# Fitting a minibinder to a UrcA family protein

How does a small protein grip a surface that is oily in one place and charged in the next? Nonpolar side chains benefit from burial, while polar groups need partners to replace the water they lose. This site, on a UrcA family protein from Lichenibacterium ramalinae, posed both problems to a 79-residue helical minibinder.

The target: MALAAAPVAVQPANATPALSANDRRLVDLADAYEALDRRCNEHTAAHRYDHTSETDDEFDVLTTGFGPLEEECAVTPADSLVGVIAKARLCLSPTARGCADNEHAFSIADDLCRLQAMGGLHV

The starting binder: MKKKSRKEQYYDYYFGEDDDLSDDELLDFLIFEEAAEIVESGEGSEATLVDSIIFVVDENMKDSDEGEELYKRLKKIFQ

The predicted pose of the binder on its target:
């Protein structure tokens, strides 16, 4: 079978093969990132009419959670397109798009290039 | 520095005034939403997924010299 078809997502539309440790971690990080984004959206909506220094401080604390998630994604190499997709999920939110870390975007590019060079992508 | 803080981005998204979008701007928004849906679902050929990933990443870095360089690098490899 083609090594290039071996990304877990491609062959296993059957959902049977286990994700690599890296790809599993990247999926978990993406899930956490999206959950944090939802909490921030909920906070903003809930305090639409009561902007105080206290609610602003609460929001600032929430937003400190994004950096560590982005950093860990950026230093975790994806082993398949599944992992690359997980990293790209950090870029999908309308509220996150304008603030994405350049290192995260470069990490996605590095993964794509590496996987292509290894014959892991058929593009 | 031209990067918004996350607080500013959330507040601008929920409380900012939208200007009228040109037809071109609306089309760009719809194209992004299609690519984002493909990335989120993970469905499609590898070529389609890679193209959609590159597009989403490029839009995420729009208006930066770093983003332009990244896009050129990716297109060179995957074109």
């Amino acid at each position: 079978m083609a090594l290039a078809a071996a990304p877990v997502a491609v062959q296993p539309a059957n959902a049977t093969p286990a994700l690599s440790a890296n790809d599993r971690r990247l999926v978990d990080l993406a899930d956490a990132y999206e959950a944090l984004d939802r909490r921030c959206n909920e906070h903003t909506a809930a305090h639409r009419y009561d902007h105080t220094s206290e609610t602003d401080d609460e929001f600032d604390v929430l937003t400190t959670g994004f950096g560590p998630l982005e950093e860990e994604c950026a230093v975790t190499p994806a082993d398949s397109l599944v992992g690359v997709i997980a990293k790209a999920r950090l870029c999908l939110s309308p509220t996150a798009r304008g603030c994405a870390d350049n290192e995260h975007a470069f990490s996605i590019a590095d993964d794509l290039c590496r996987l292509q060079a290894m014959g892991g992508l058929h593009v | 520095m031209k990067k918004k803080s996350r607080k500013e981005q959330y507040y601008d998204y929920y409380f900012g005034e939208d200007d009228d979008l040109s037809d071109d701007e609306l089309l760009d928004f719809l194209i992004f939403e299609e690519a984002a849906e493909i990335v989120e679902s993970g469905e499609g050929s590898e070529a389609t997924l890679v193209d959609s990933i590159i597009f989403v990443v490029d839009e995420n870095m729009k208006d930066s010299d770093e983003g332009e360089e990244l896009y050129k690098r990716l297109k060179k490899i995957f074109q």

Every structure and binding outcome here was computed, not measured. Each mutant was built on the best design so far, which we will call the reference.

## Around the target's C-terminal tail

We began with A47L and L49M, and predicted affinity stayed level. In the binder's third helix, Leu47 touched target Val123 as alanine had, and Met49 took over leucine's contacts with target Leu81 and Ile85. The nonpolar replacements found no new partners.

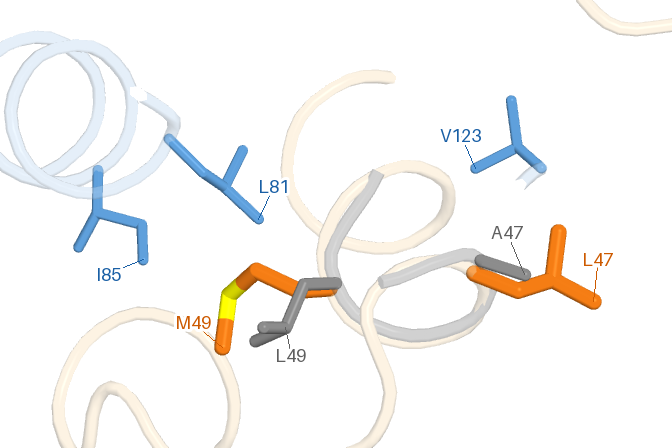
A47L and L49M near target Leu81, Ile85 and Val123, with old side chains gray, new ones orange and target residues blue. Here and below, any dashes link polar atoms that lie close in one sampled model; only those that persist from model to model count as bonds in the text.

So, E46N with I77A versus the reference: the mutant was predicted to bind tighter. Asn46 stayed against target Leu81, while its hydrogen bond moved from the target backbone at His122 to Leu121. Ala77 kept target Cys113 but lost Gln116. Removing a charge beside leucine may have helped, though neither edit was tested alone. Both were carried forward.

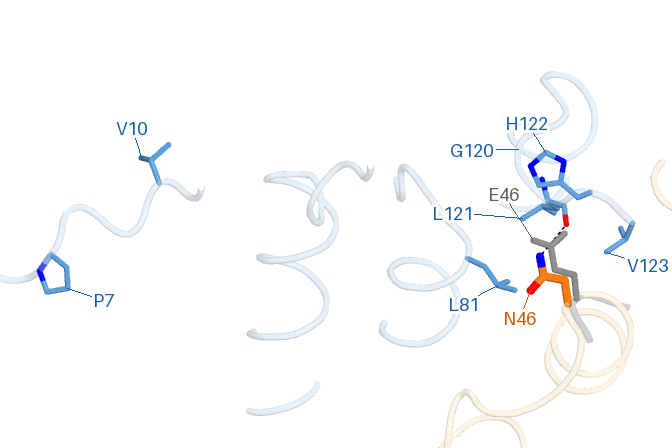
E46N near target Leu81, Leu121, His122 and Val123.

With F15W and L74V, the modelled hold was unchanged. In the first helix, Trp15 added target His47, His51 and a hydrogen bond to the Thr44 backbone. In the fourth, the shorter Val74 lost target Leu112. Gain and loss may have cancelled.

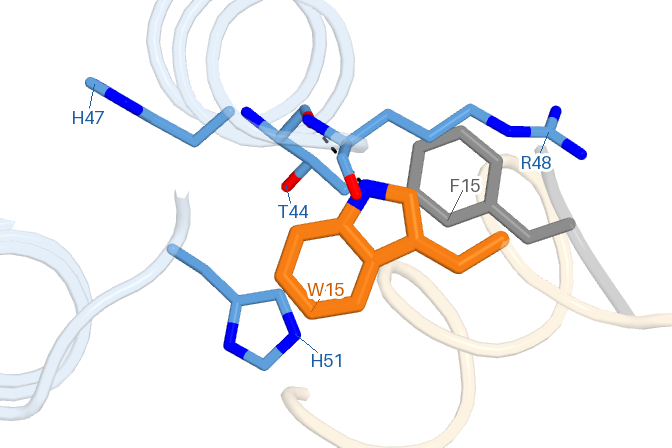
F15W beside target Thr44, His47, Arg48 and His51.

Once N46A and F78Q were present, the predicted grip loosened sharply, and no reliable complex emerged. Alanine could not make asparagine's side-chain hydrogen bond, and polar glutamine replaced a ring that had nestled among target Leu112, Gln116, Leu121 and Val123. Either loss could have mattered.

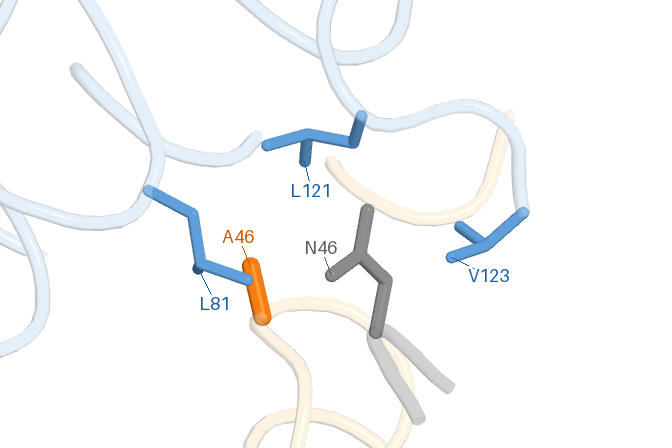
N46A laid onto the earlier design's pose, near target Leu81, Leu121 and Val123.

## The binder's first helix and the surface around target Leu92

The Y10F and F32E mutant, set against the reference, was an equivalent binder in the prediction. Binder Tyr10 had hydrogen-bonded to target Asp37 and touched Cys40, Asn41, Thr44, Phe59 and Thr95; Phe10 made no lasting contact. In the second helix, Glu32 replaced ring packing on target Arg97 with a salt bridge, perhaps compensating.

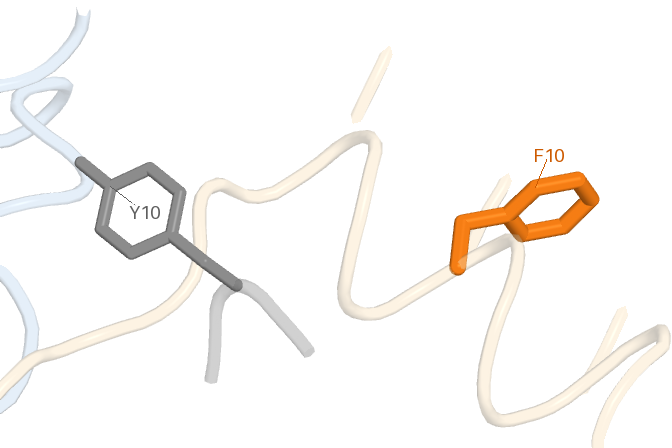
Y10F with the old binder laid onto the new pose, and no target residue near enough to draw.

K7R with F15W also gave predicted parity. Binder Lys7 had paired with target Asp56 and rested on Phe59, but Arg7 held neither, and this time Trp15 found no stable partner. The contacts did not explain why these losses were tolerated.

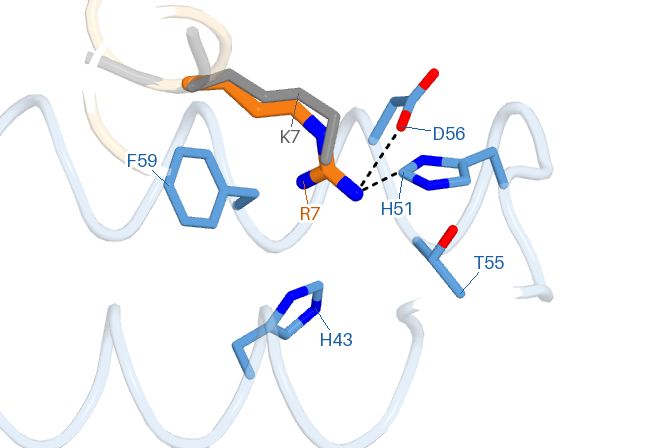
K7R near target His51, Asp56 and Phe59.

Now Y10F with A36L versus the reference: predicted binding was far weaker. Phe10, lacking the hydroxyl for target Asp37, lay against Pro94 and Thr95. Leu36 pressed on target Leu92, which alanine had only grazed. Since Y10F had been tolerated earlier, suspicion fell on Leu36 or the combination.

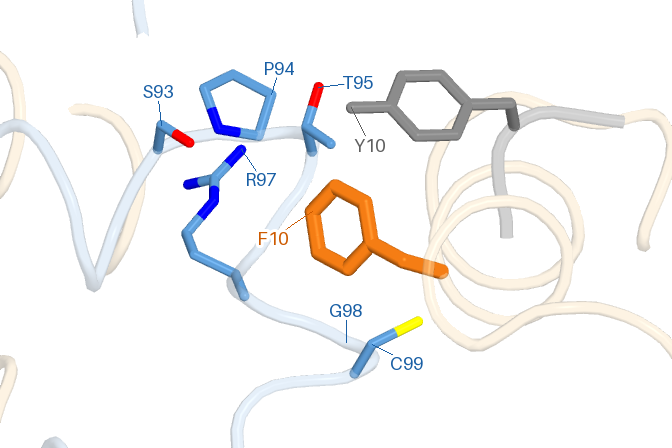
Y10F near target Pro94 and Thr95, with the old binder laid onto the new pose.

With Y13W and I53F, the computed hold loosened greatly, leaving no trustworthy pose. Binder Tyr13 had covered target Pro94 and Thr95, while Ile53 had fitted against target Val84, Ile85 and Ala88. Both replacements were bulkier, so crowding was plausible at either place.

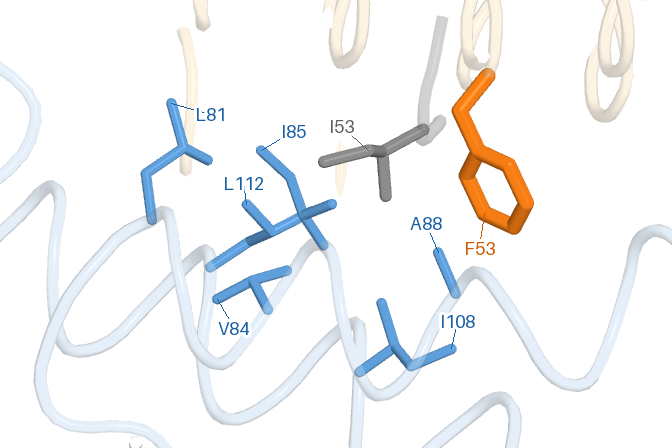
I53F laid onto the earlier design's pose, near target Val84, Ile85 and Ala88.

Given F32W and V50H, predicted binding fell steeply, and the complex could not be placed with confidence. Binder Phe32 had leaned on target Arg97, and Val50 had skimmed target Leu81, Leu112 and Leu121. Polar histidine probably suited those leucines poorly, although the larger tryptophan could also have interfered.

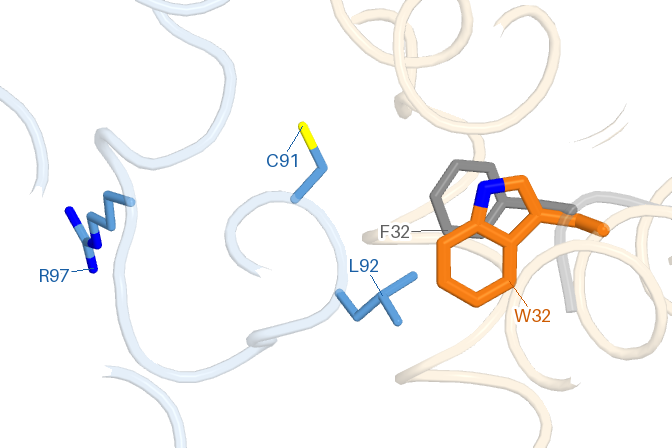
F32W near target Cys91, Leu92 and Arg97.

The K3T and A36L mutant was a weaker predicted binder than the reference. Neither residue at loop position 3 held the target. Leu36 again met target Leu92, while binder Val39 lost target Ala88, and binder Leu49 and Ile53 lost Ile85. This suggested that leucine wedged the neighbouring surfaces apart.

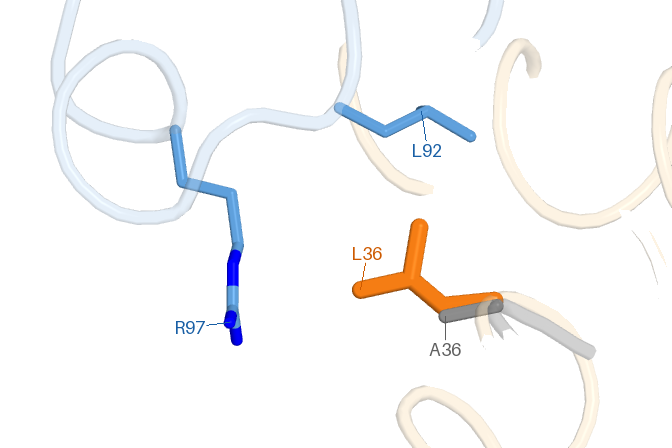
A36L beside target Leu92 and Arg97.

Y10M with A36I brought a large loss of predicted affinity, and the binder shifted. Met10 lay against target Thr63, Phe66 and Thr95, without the Asp37 hydrogen bond, and Ile36 only brushed target Ile85 and Arg89. Every enlargement of Ala36 had now accompanied a loss, though always with a second edit.

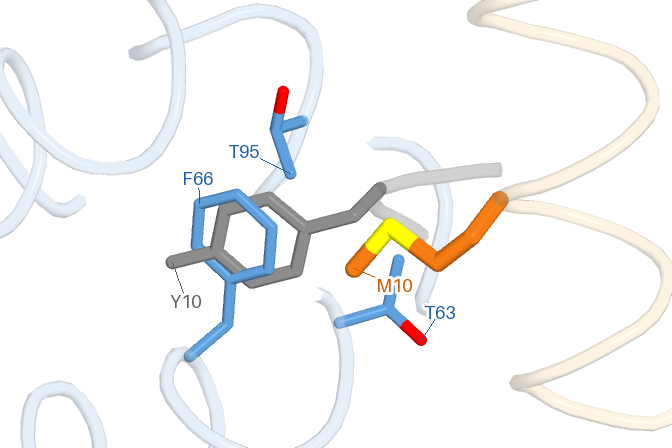
Y10M near target Thr63, Phe66 and Thr95, with the old binder laid onto the new pose.

## The target's Arg97 loop and adjoining helices

So, N60I with M61Y versus the reference: they were predicted to bind alike. In the third helix, Ile60 kept target Cys91 and added Arg97. Tyr61 gained a hydrogen bond to the target's Ala100 backbone but gave up methionine's contacts with Asn102 and Phe106. Binder Ile53 also lost packing, possibly offsetting the gains.

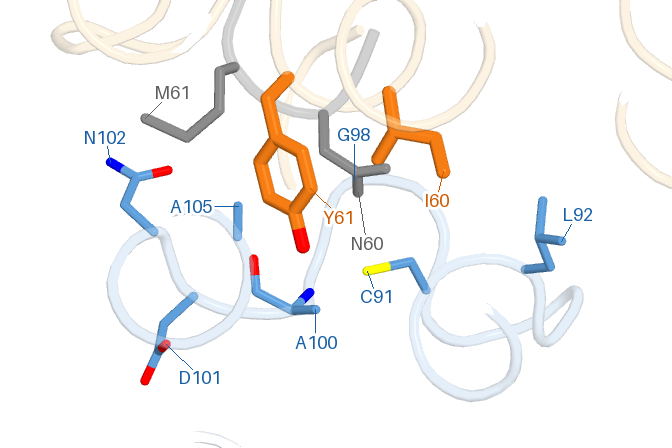
N60I and M61Y near target Cys91, Ala100, Asn102 and Ala105.

With Q9R and A47E, the modelled hold did not change. Arg9 settled against target Thr95 and Cys99, while Glu47, like alanine, scarcely reached target Val123. Neither new charge formed a salt bridge.

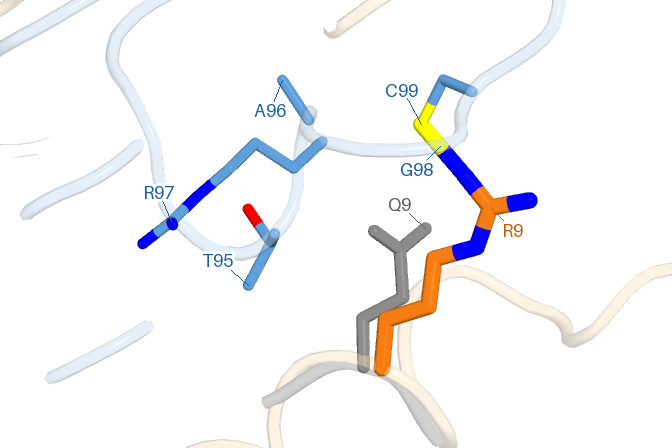
Q9R beside the target stretch from Thr95 to Cys99.

When E40R and A77V were present, the predicted grip tightened. Arg40 lay on target Leu92, which glutamate had hardly reached, presumably using its long hydrocarbon stem. Val77 kept target Cys113 and recovered Gln116. Better packing at either position could have contributed, and both edits entered the reference.

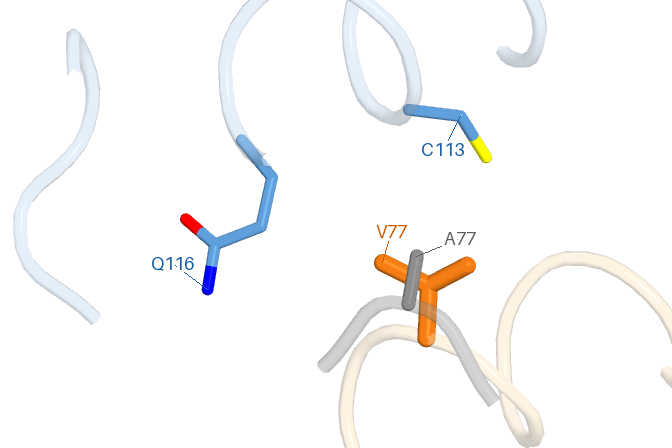
A77V against target Cys113 and Gln116.

The Q9G and E59Y mutant, set against that reference, was a stronger predicted binder. Gly9 gave up most of glutamine's contact with target Thr95. Tyr59 replaced a salt bridge to target Arg97 with packing and a hydrogen bond, both of which a phenol ring can offer arginine. Binder Lys4 also reached the target's Arg97 backbone, Gly98 and Cys99, perhaps because glycine made room. The edits were carried forward together.

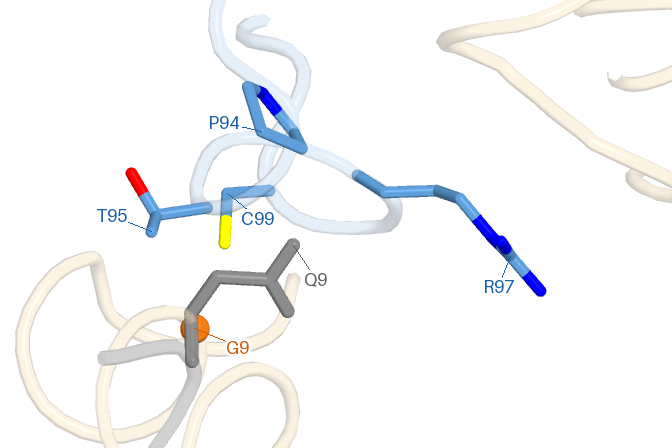
Q9G near target Pro94, Thr95, Arg97 and Cys99.

M61T with K62P produced a loss of predicted affinity. Thr61 touched target Ala105 as methionine had, and Pro62 only skirted the target's loop, as lysine had. Binder Arg40 lost target Leu92. Proline may have constrained the binder's own loop, but the contacts offered little explanation.

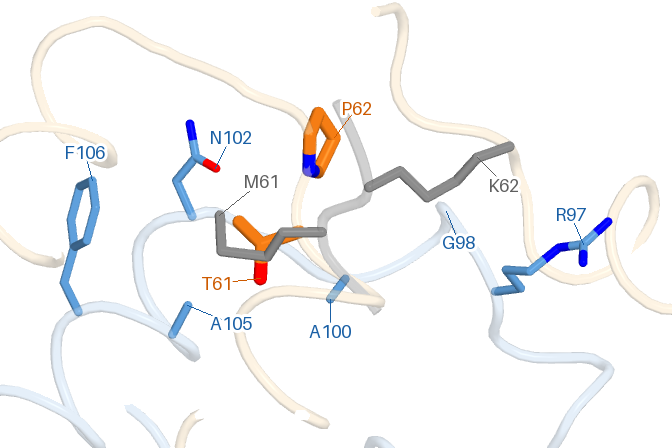
M61T and K62P near target Arg97, Ala100, Asn102 and Ala105.

Then R6K with N60H versus the reference: predicted binding was the same. Binder Arg6 had hydrogen-bonded to target Tyr33 and Thr95 and paired with Asp37; Lys6 paired with target Glu70 instead. His60 added hydrogen bonds to the target backbone at Cys91 and Arg97, possibly making up the difference.

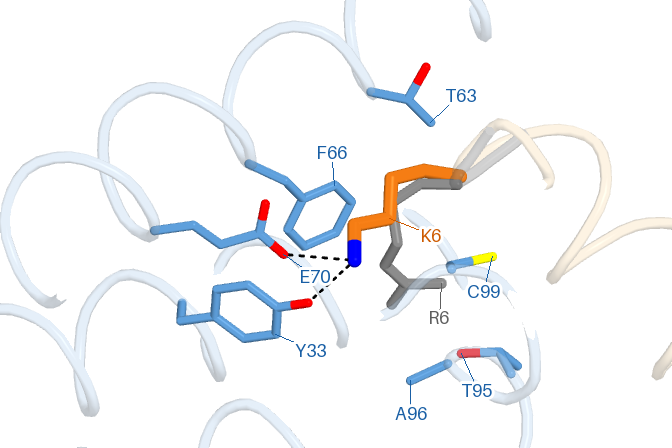
R6K among target Tyr33, Phe66, Glu70 and Thr95.

With E66D and R73K, the computed hold was unchanged. In the fourth helix, Asp66 stayed against target Asn102 and Phe106, adding a hydrogen bond to Asn102, and Lys73 preserved the salt bridge to target Asp110. Keeping the charges apparently sufficed.

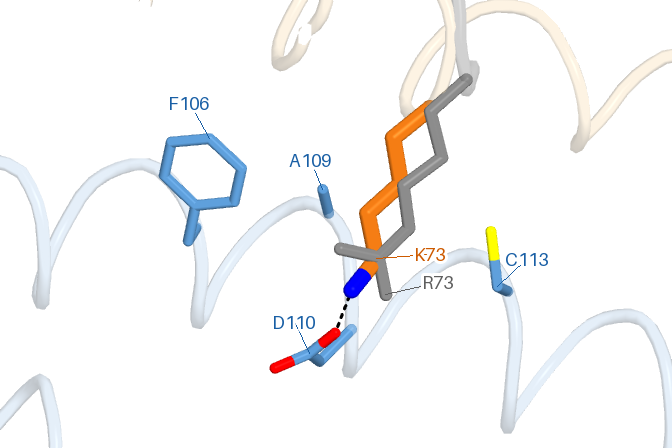
R73K near target Ala109 and Asp110.

## The whole interface

The best design carried Q9G, E40R, E46N, E59Y and I77V. It was predicted to bind far better than the start, with a confidently modelled interface.

Its sequence: MKKKSRKEGYYDYYFGEDDDLSDDELLDFLIFEEAAEIVRSGEGSNATLVDSIIFVVDYNMKDSDEGEELYKRLKKVFQ

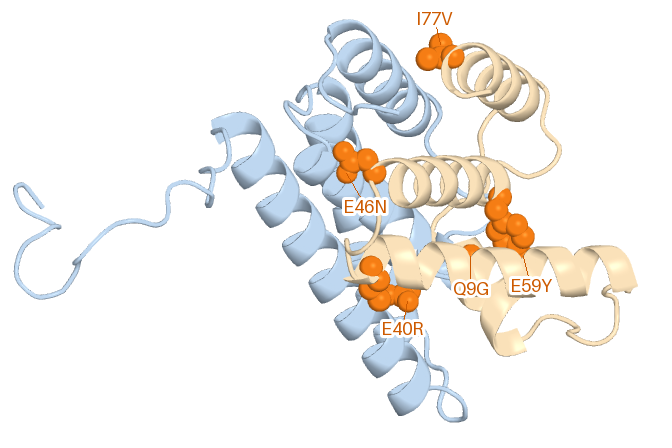
The final complex, with the target pale blue, the binder pale orange and side chains differing from the start as orange spheres.

What did the predictions favor? They favored a closely fitted nonpolar face: binder Val39, Leu49 and Ile53 along the target's Leu81-to-Leu92 helix, and Val50, Leu74, Val77 and Phe78 around target Leu112 to Gln116. Neutral Asn46 bonded to the target's tail, Arg40 covered target Leu92, and Tyr59 engaged target Arg97, with Gly9 beside the same loop.

On the polar side, the favored design placed positive binder residues at 6, 7 and 73 opposite target aspartates, and binder Tyr10 and Tyr14 against target Asp37 and Asn41. Several of these contacts could be traded without predicted cost.

The predictions argued most consistently against enlarging binder Ala36. They also cautioned against bigger side chains at 13 and 53, tryptophan at 32, polar groups at 50 and 78, alanine at 46, methionine at 10, and threonine with proline at 61 and 62. Those edits all came in pairs, so their individual costs remained uncertain.